Biochemist: The target is a metallopeptidase family protein from Opitutaceae.

Target sequence: MTLNDLRKIAAAEISATIAELSPPLRPHAERIPVLCHDHPSPEILGAEFEPDILGLFVGPAHGDSIGDEVGPPTQILLFLSNLWDYAEHDRETFLDEVHITYLHELGHYFGWDEDDLAERDLD

Starting minibinder: SNNSAFDGGGDQEETQARAIEQSREYVSRSKNPLMKKKFAEATKLFDQYLAAKAAGESDEKLEDLFDRSNKIHVDVMAIIAKQ

Modelled complex:
Amino acid sequence: MTLNDLRKIAAAEISATIAELSPPLRPHAERIPVLCHDHPSPEILGAEFEPDILGLFVGPAHGDSIGDEVGPPTQILLFLSNLWDYAEHDRETFLDEVHITYLHELGHYFGWDEDDLAERDLD
Amino acid sequence: SNNSAFDGGGDQEETQARAIEQSREYVSRSKNPLMKKKFAEATKLFDQYLAAKAAGESDEKLEDLFDRSNKIHVDVMAIIAKQ
């Protein structure tokens, strides 16, 4: 599986996941770009992120707007090589982990806490 | 790799374009020189990708330009997350 192959199947899974969201949530998810790349650059990771991190939510949560100031953009990162390795190179497991990891990161946008994530099997 | 009409692997080209545009104003106001340098580099590579695609260049070249742009933009987002 190449990075481009992983992007194709991951993008399809993300689209299906978004389509399954309830109508109040779906428009928010549709506006948040999901960037898929192999893994974070080691020089950017530093001590704050694990090198095998699966995803990352960046930006303000829903409702945390800064008013009239330009705040950071809201974007989700998925690290497909790490996801593929976590799935032990199994396609069905990889797609399940893409689904779970995407919803976990999206949950941060909606302000879901650890109990909310656990109740949805997203921990 | 992909067959024809490379698009970043599952419409990721549109996603990358939106991500760049959403980040542009924030980065333009940032005082972080590393963030600004990387964003400019990622944007330049994405512009080169679009030009190469319009010129009908090979999928191998399109994939290289897209992947390099995408990787650097992911780094920009990681820098933002650490602030």
């Amino acid at each position: 599986m190449t990075l481009n192959d992983l992007r194709k199947i991951a993008a399809a899974e993300i689209s299906a996941t978004i389509a399954e969201l309830s109508p109040p949530l779906r428009p928010h998810a549709e506006r948040i770009p999901v960037l898929c790349h192999d893994h974070p650059s080691p020089e950017i990771l530093g001590a704050e992120f694990e090198p095998d991190i699966l995803g990352l939510f960046v930006g303000p949560a829903h409702g945390d707007s800064i008013g009239d100031e330009v705040g950071p953009p809201t974007q989700i990162l998925l690290f497909l090589s790490n996801l593929w390795d976590y799935a032990e190179h199994d396609r069905e497991t990889f797609l399940d982990e893409v689904h779970i990891t995407y919803l976990h990161e999206l949950g941060h946008y909606f302000g879901w806490d650890e109990d909310d994530l656990a109740e949805r099997d997203l921990d | 790799s992909n067959n024809s009409a490379f698009d970043g692997g599952g419409d990721q080209e549109e996603t990358q374009a939106r991500a760049i545009e959403q980040s542009r104003e924030y980065v333009s106001r940032s005082k972080n020189p590393l963030m600004k340098k990387k964003f400019a580099e990622a944007t330049k590579l994405f512009d080169q990708y679009l030009a190469a695609k319009a010129a009908g260049e090979s999928d191998e070249k399109l994939e290289d330009l897209f992947d390099r742009s995408n990787k650097i933009h992911v780094d920009v987002m990681a820098i933002i997350a650490k602030q």

Structural biologist: All structures and outcomes here are computed predictions, not measurements.

Biochemist: What does G9Y+A19W+H73E+D75R do?

Structural biologist: It scores far below the starting design, with no reliable placement on the target. Originally, binder Ala19 nestles against target Pro33 and Leu35, where tryptophan may not fit. Binder His73 and Asp75 also supply hydrogen bonds, so the blame cannot be assigned.

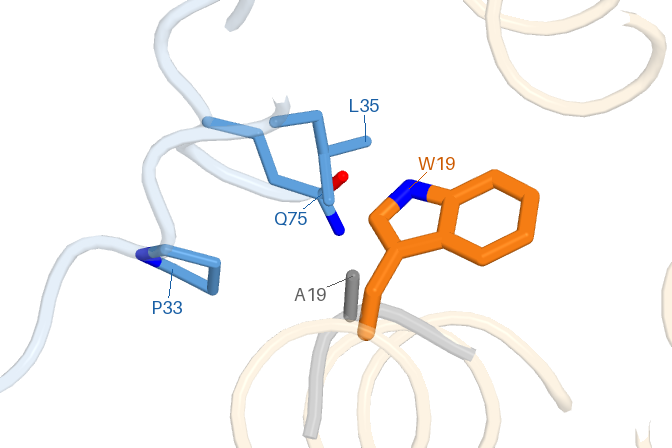
A19W overlaid on the earlier pose near target Pro33, Leu35 and Gln75, with the old side chain gray, the new one orange and target residues blue. The close-ups each come from a single predicted structure, whose polar contacts are dashed; some don't hold up in repeat predictions, and the text doesn't count them.

Biochemist: And V74I, in helix 3?

Structural biologist: Predicted affinity rises, making this the current lead. Valine touches target Leu35 and Phe79; isoleucine reaches Leu35, His37 and Leu77. Its extra carbon probably fills this largely hydrophobic patch better, although a hydrogen bond and a salt bridge disappear elsewhere.

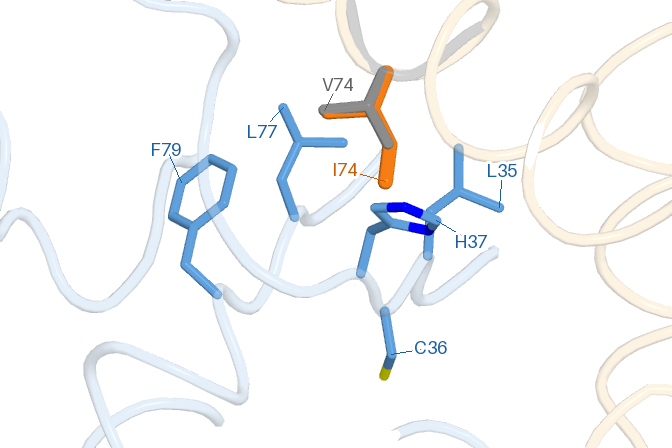
V74I beside target Leu35, His37, Leu77 and Phe79.

Biochemist: What about K82L, at the end of that helix?

Structural biologist: It scores level with the current lead. Lysine hydrogen-bonds to the backbone of target Ile44 and touches Glu48. Leucine gives up that bond but adds Phe49, apparently an even trade.

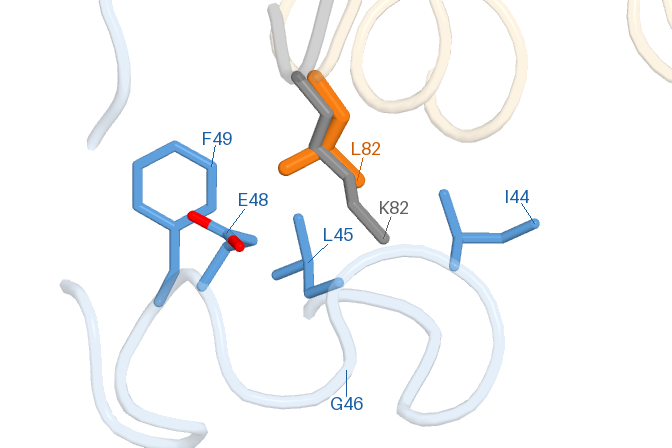
K82L near target Ile44, Glu48 and Phe49.

Biochemist: How does H73Y fare?

Structural biologist: Predicted binding hardly changes. Like histidine, tyrosine lies against target Leu35 and hydrogen-bonds to Gln75, so either polar ring seems to serve. His73 stays.

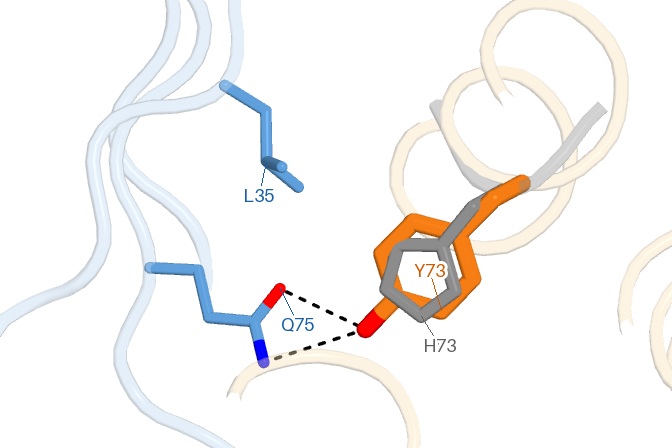
H73Y with target Leu35 and Gln75.

Biochemist: What happens with T15F+A19T+K38V+F66D?

Structural biologist: Predicted affinity falls sharply, and the binder docks differently. Binder positions 15 and 19 leave target Pro33, position 66 leaves Arg7, and position 38 moves from Ile44 to Leu25. Larger side chains on helix 1 may disrupt its close fit, but no substitution is isolated.

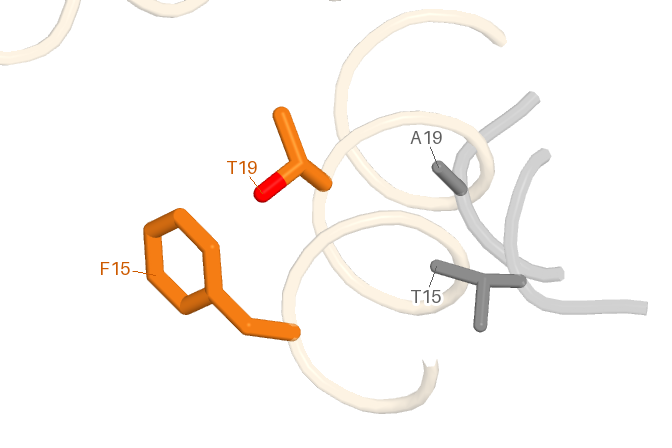
A19T and T15F, with the old binder overlaid on the new pose and no target residue close enough to draw.

Biochemist: And F6Y+R18W+M77F+A78I?

Structural biologist: This variant scores about the same as the current lead and is not kept. Binder Trp18 spreads over target residues 31 to 33, Phe77 adds Leu35, and Ile78 settles against Pro40, Ile44 and Leu45. However, Tyr6 only grazes the target, and binder Ala19 and Gln22 lose hydrogen bonds involving backbone. Gains and losses may cancel.

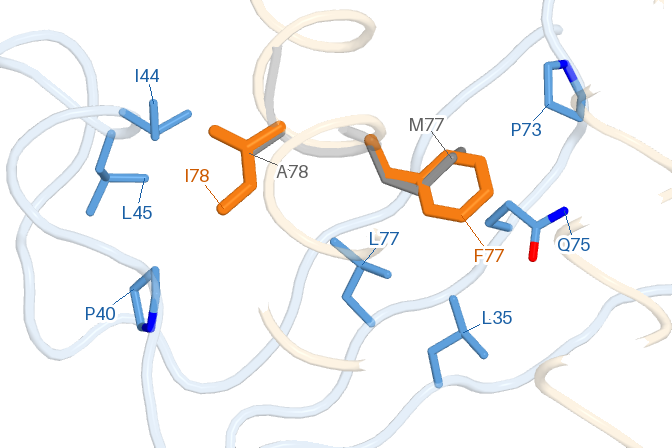
M77F and A78I among target Leu35, Pro40, Ile44, Leu45, Pro73 and Leu77.

Biochemist: What does Y26M do in helix 1?

Structural biologist: It is predicted to weaken binding. Tyrosine covers the target loop of Val70, Gly71, Pro72 and Pro73, while methionine retains only Pro73. Aromatic rings stack well on prolines, and a flexible chain probably cannot replace that broad face.

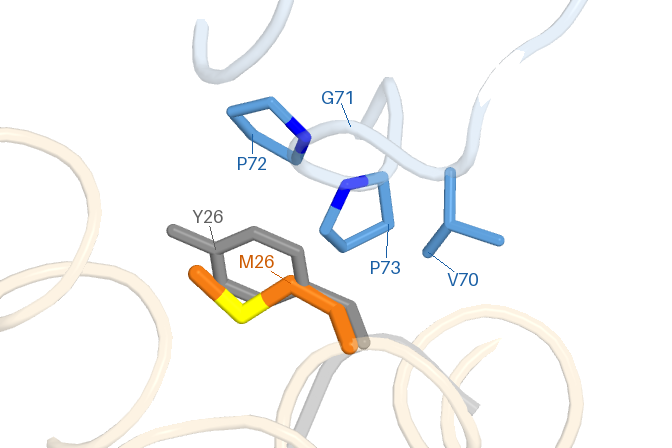
Y26M against the target loop from Val70 to Pro73.

Biochemist: What about S23G, a turn away?

Structural biologist: Predicted affinity holds steady. Serine's hydrogen bond to target Gln75 goes, and glycine only brushes Pro73 and Gln75. That bond seems dispensable, though the current lead retains Ser23.

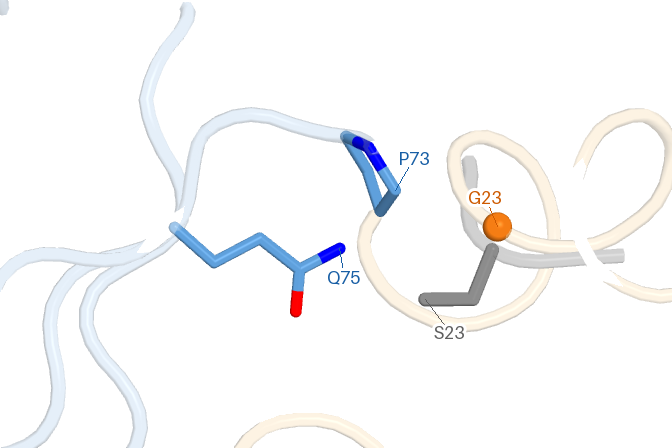
S23G near target Pro73 and Gln75.

Biochemist: And K82R?

Structural biologist: It scores on a par with the current lead. Arginine keeps the positive charge and the hydrogen bond to target Ile44's backbone, but loses the Glu48 contact, offering no apparent advantage.

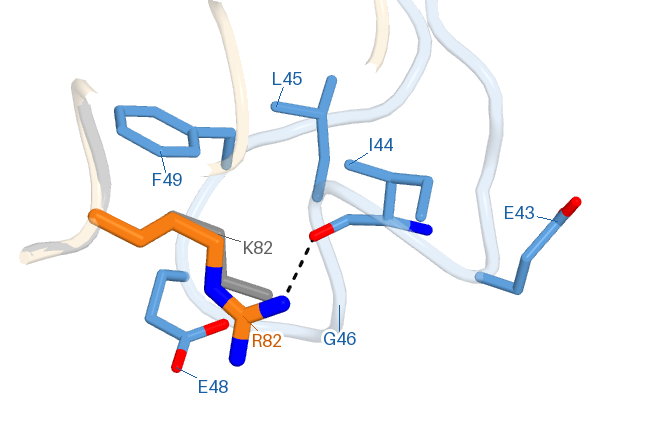
K82R near target Glu43, Ile44, Glu48 and Phe49.

Biochemist: How about E63N, earlier in helix 3?

Structural biologist: Predicted binding is essentially unchanged. Glutamate only skims target Asn4, and the shorter asparagine has no lasting partner, so there is probably little to lose.

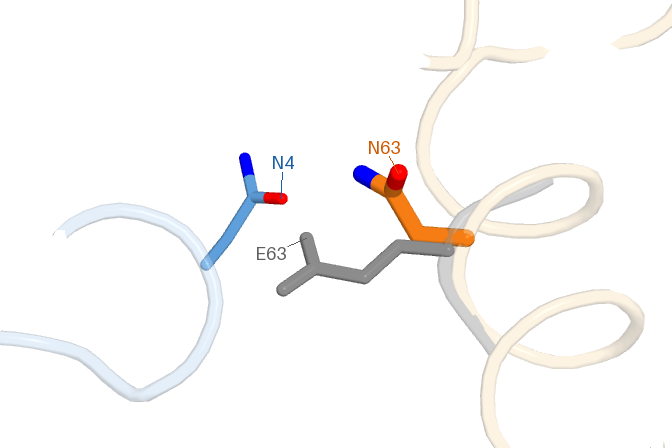
E63N beside target Asn4.

Biochemist: What comes of Q12N+A19M+N70P+K71N?

Structural biologist: It is predicted to impair binding severely, leaving no dependable pose. In the current lead, binder Asn70 hydrogen-bonds to target Arg7 and His37, while Lys71 forms a salt bridge with Asp38 and bonds to His39's backbone. The substitutions threaten that network, put proline inside helix 3, shorten Gln12 and enlarge Ala19. Any of these could contribute.

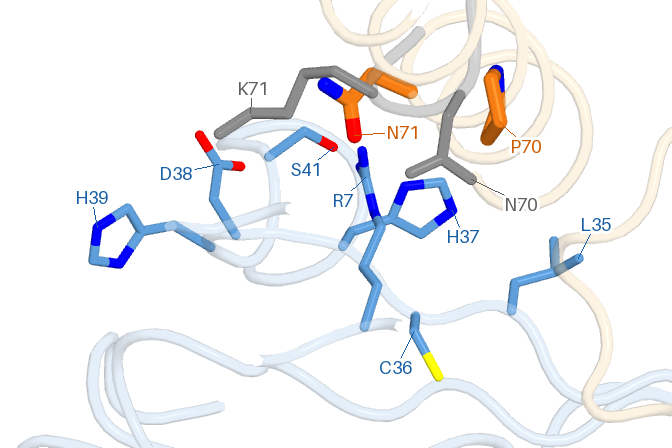
K71N and N70P near target Arg7, His37, Asp38, His39 and Ser41.

Biochemist: And R18K, in helix 1?

Structural biologist: It scores much like the current lead, so Arg18 stays. Arginine lightly touches target Glu30 and Pro33; lysine rests more firmly on Pro33 with the same charge, to no evident benefit.

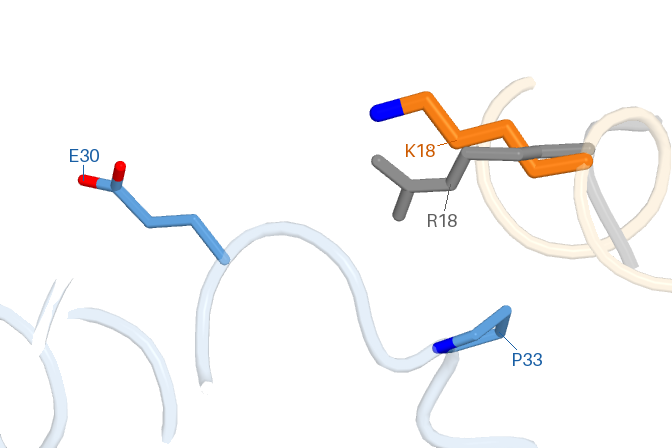
R18K with target Glu30 and Pro33.

Biochemist: What does K82V do?

Structural biologist: It is predicted to strengthen binding and becomes the current lead. Valine trades the bond to target Ile44 for contact with Phe49, keeping Glu48, and binder Ala78 gains target Leu45. Leucine touches the same residues from position 82 without benefit, so those contacts alone do not explain the gain.

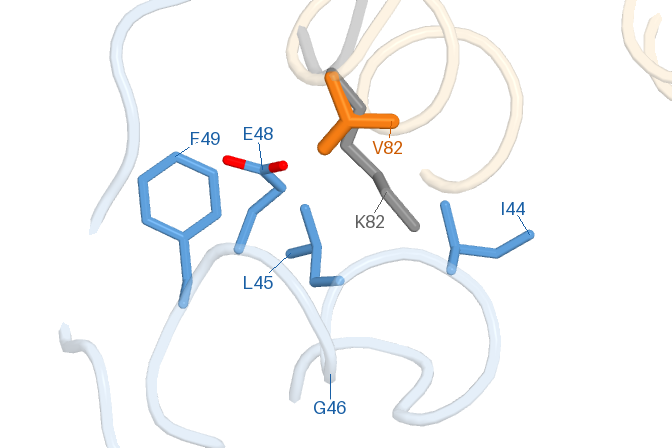
K82V near target Ile44, Leu45, Glu48 and Phe49.

Biochemist: What about Q12N+M77P+A78V+V82L?

Structural biologist: This scores below the current lead. Binder Met77 spans target Val58, Pro73, Gln75 and Leu77; proline keeps only Val58 and Leu77 and may distort the helix. Binder Val78 also loses target Leu45, while Asn12 gains a bond to Arg7's backbone and Leu82 adds Ile44. Proline is a plausible culprit, but is not tested alone.

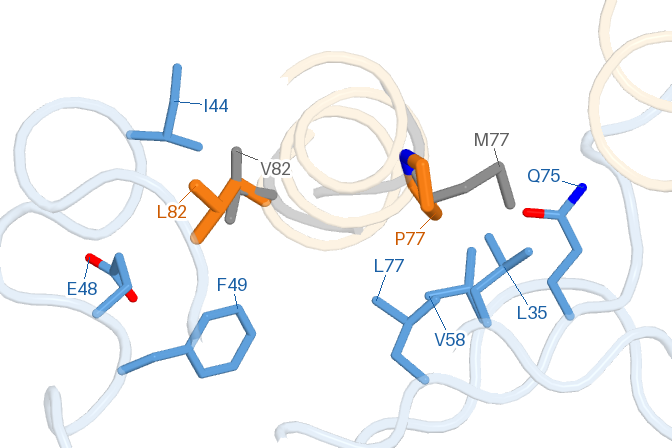
M77P and V82L near target Ile44, Phe49, Val58, Gln75 and Leu77.

Biochemist: And R18K, now with Val82 present?

Structural biologist: Predicted affinity stays level. Lysine firms up arginine's faint contacts, bonding to target Glu30's backbone and leaning on Pro33, but contacts with target His37 and Leu45 fade elsewhere. Arg18 remains.

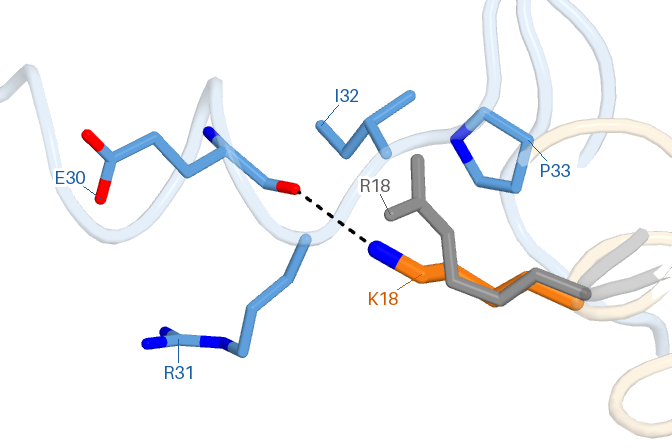
R18K beside target Glu30, Arg31, Ile32 and Pro33.

Biochemist: How does F66M+D67N+A78M+V82K fare?

Structural biologist: It is predicted to improve binding and becomes the current lead. Where binder Ala78 touches target Ile44 and Leu45, methionine reaches Pro40, Ile44 and Phe49. Restored Lys82 regains its bond to Ile44's backbone. Meanwhile, binder position 66 loses target Arg7, and Asn67 replaces the salt bridge to Arg7 with a hydrogen bond. Fuller hydrophobic packing may outweigh those losses, though no substitution earns individual credit.

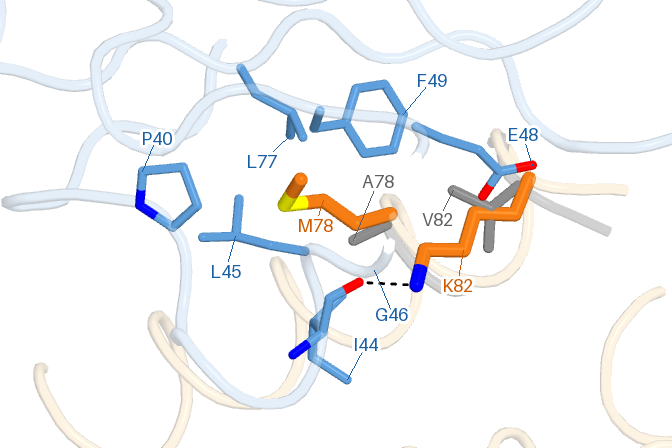
A78M and V82K among target Pro40, Ile44, Leu45, Glu48 and Phe49.

Biochemist: Which design is best overall?

Structural biologist: That one, carrying F66M+D67N+V74I+A78M relative to the start. It scores far above the starting design, with a confidently predicted interface.

Final sequence: SNNSAFDGGGDQEETQARAIEQSREYVSRSKNPLMKKKFAEATKLFDQYLAAKAAGESDEKLEDLMNRSNKIHIDVMMIIAKQ

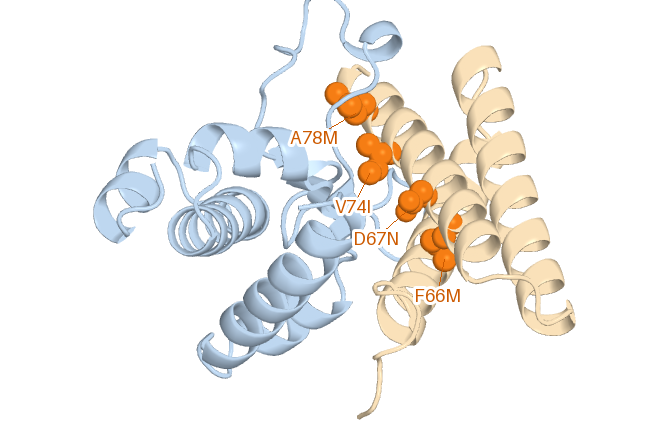
The final complex, with the target pale blue, the binder pale orange and side chains that differ from the start as orange spheres.

Biochemist: So what does this target want from a binder?

Structural biologist: The predictions favor a hydrophobic face on helix 3, with Ile74 against target Leu35, Leu77 and Phe79, and Met77 over Val58 and Pro73. Binder Met78 beside target Ile44 and Phe49 also belongs to the best combination. On helix 1, they favor aromatic Tyr26 over methionine on the target's proline loop.

Binder Asn67, Asn70 and Lys71 provide polar partners for target Arg7, His37 and Asp38, though their separate worth is untested. Binder positions 18, 23, 63 and 73 tolerate the substitutions tried, while at 82 valine or lysine can serve, depending on the background.

Avoid proline within helix 3, and keep binder Ala19 small against target Pro33 and Leu35. Both cautions come from combined substitutions, but every variant that adds such a proline or enlarges Ala19 scores below the design it comes from.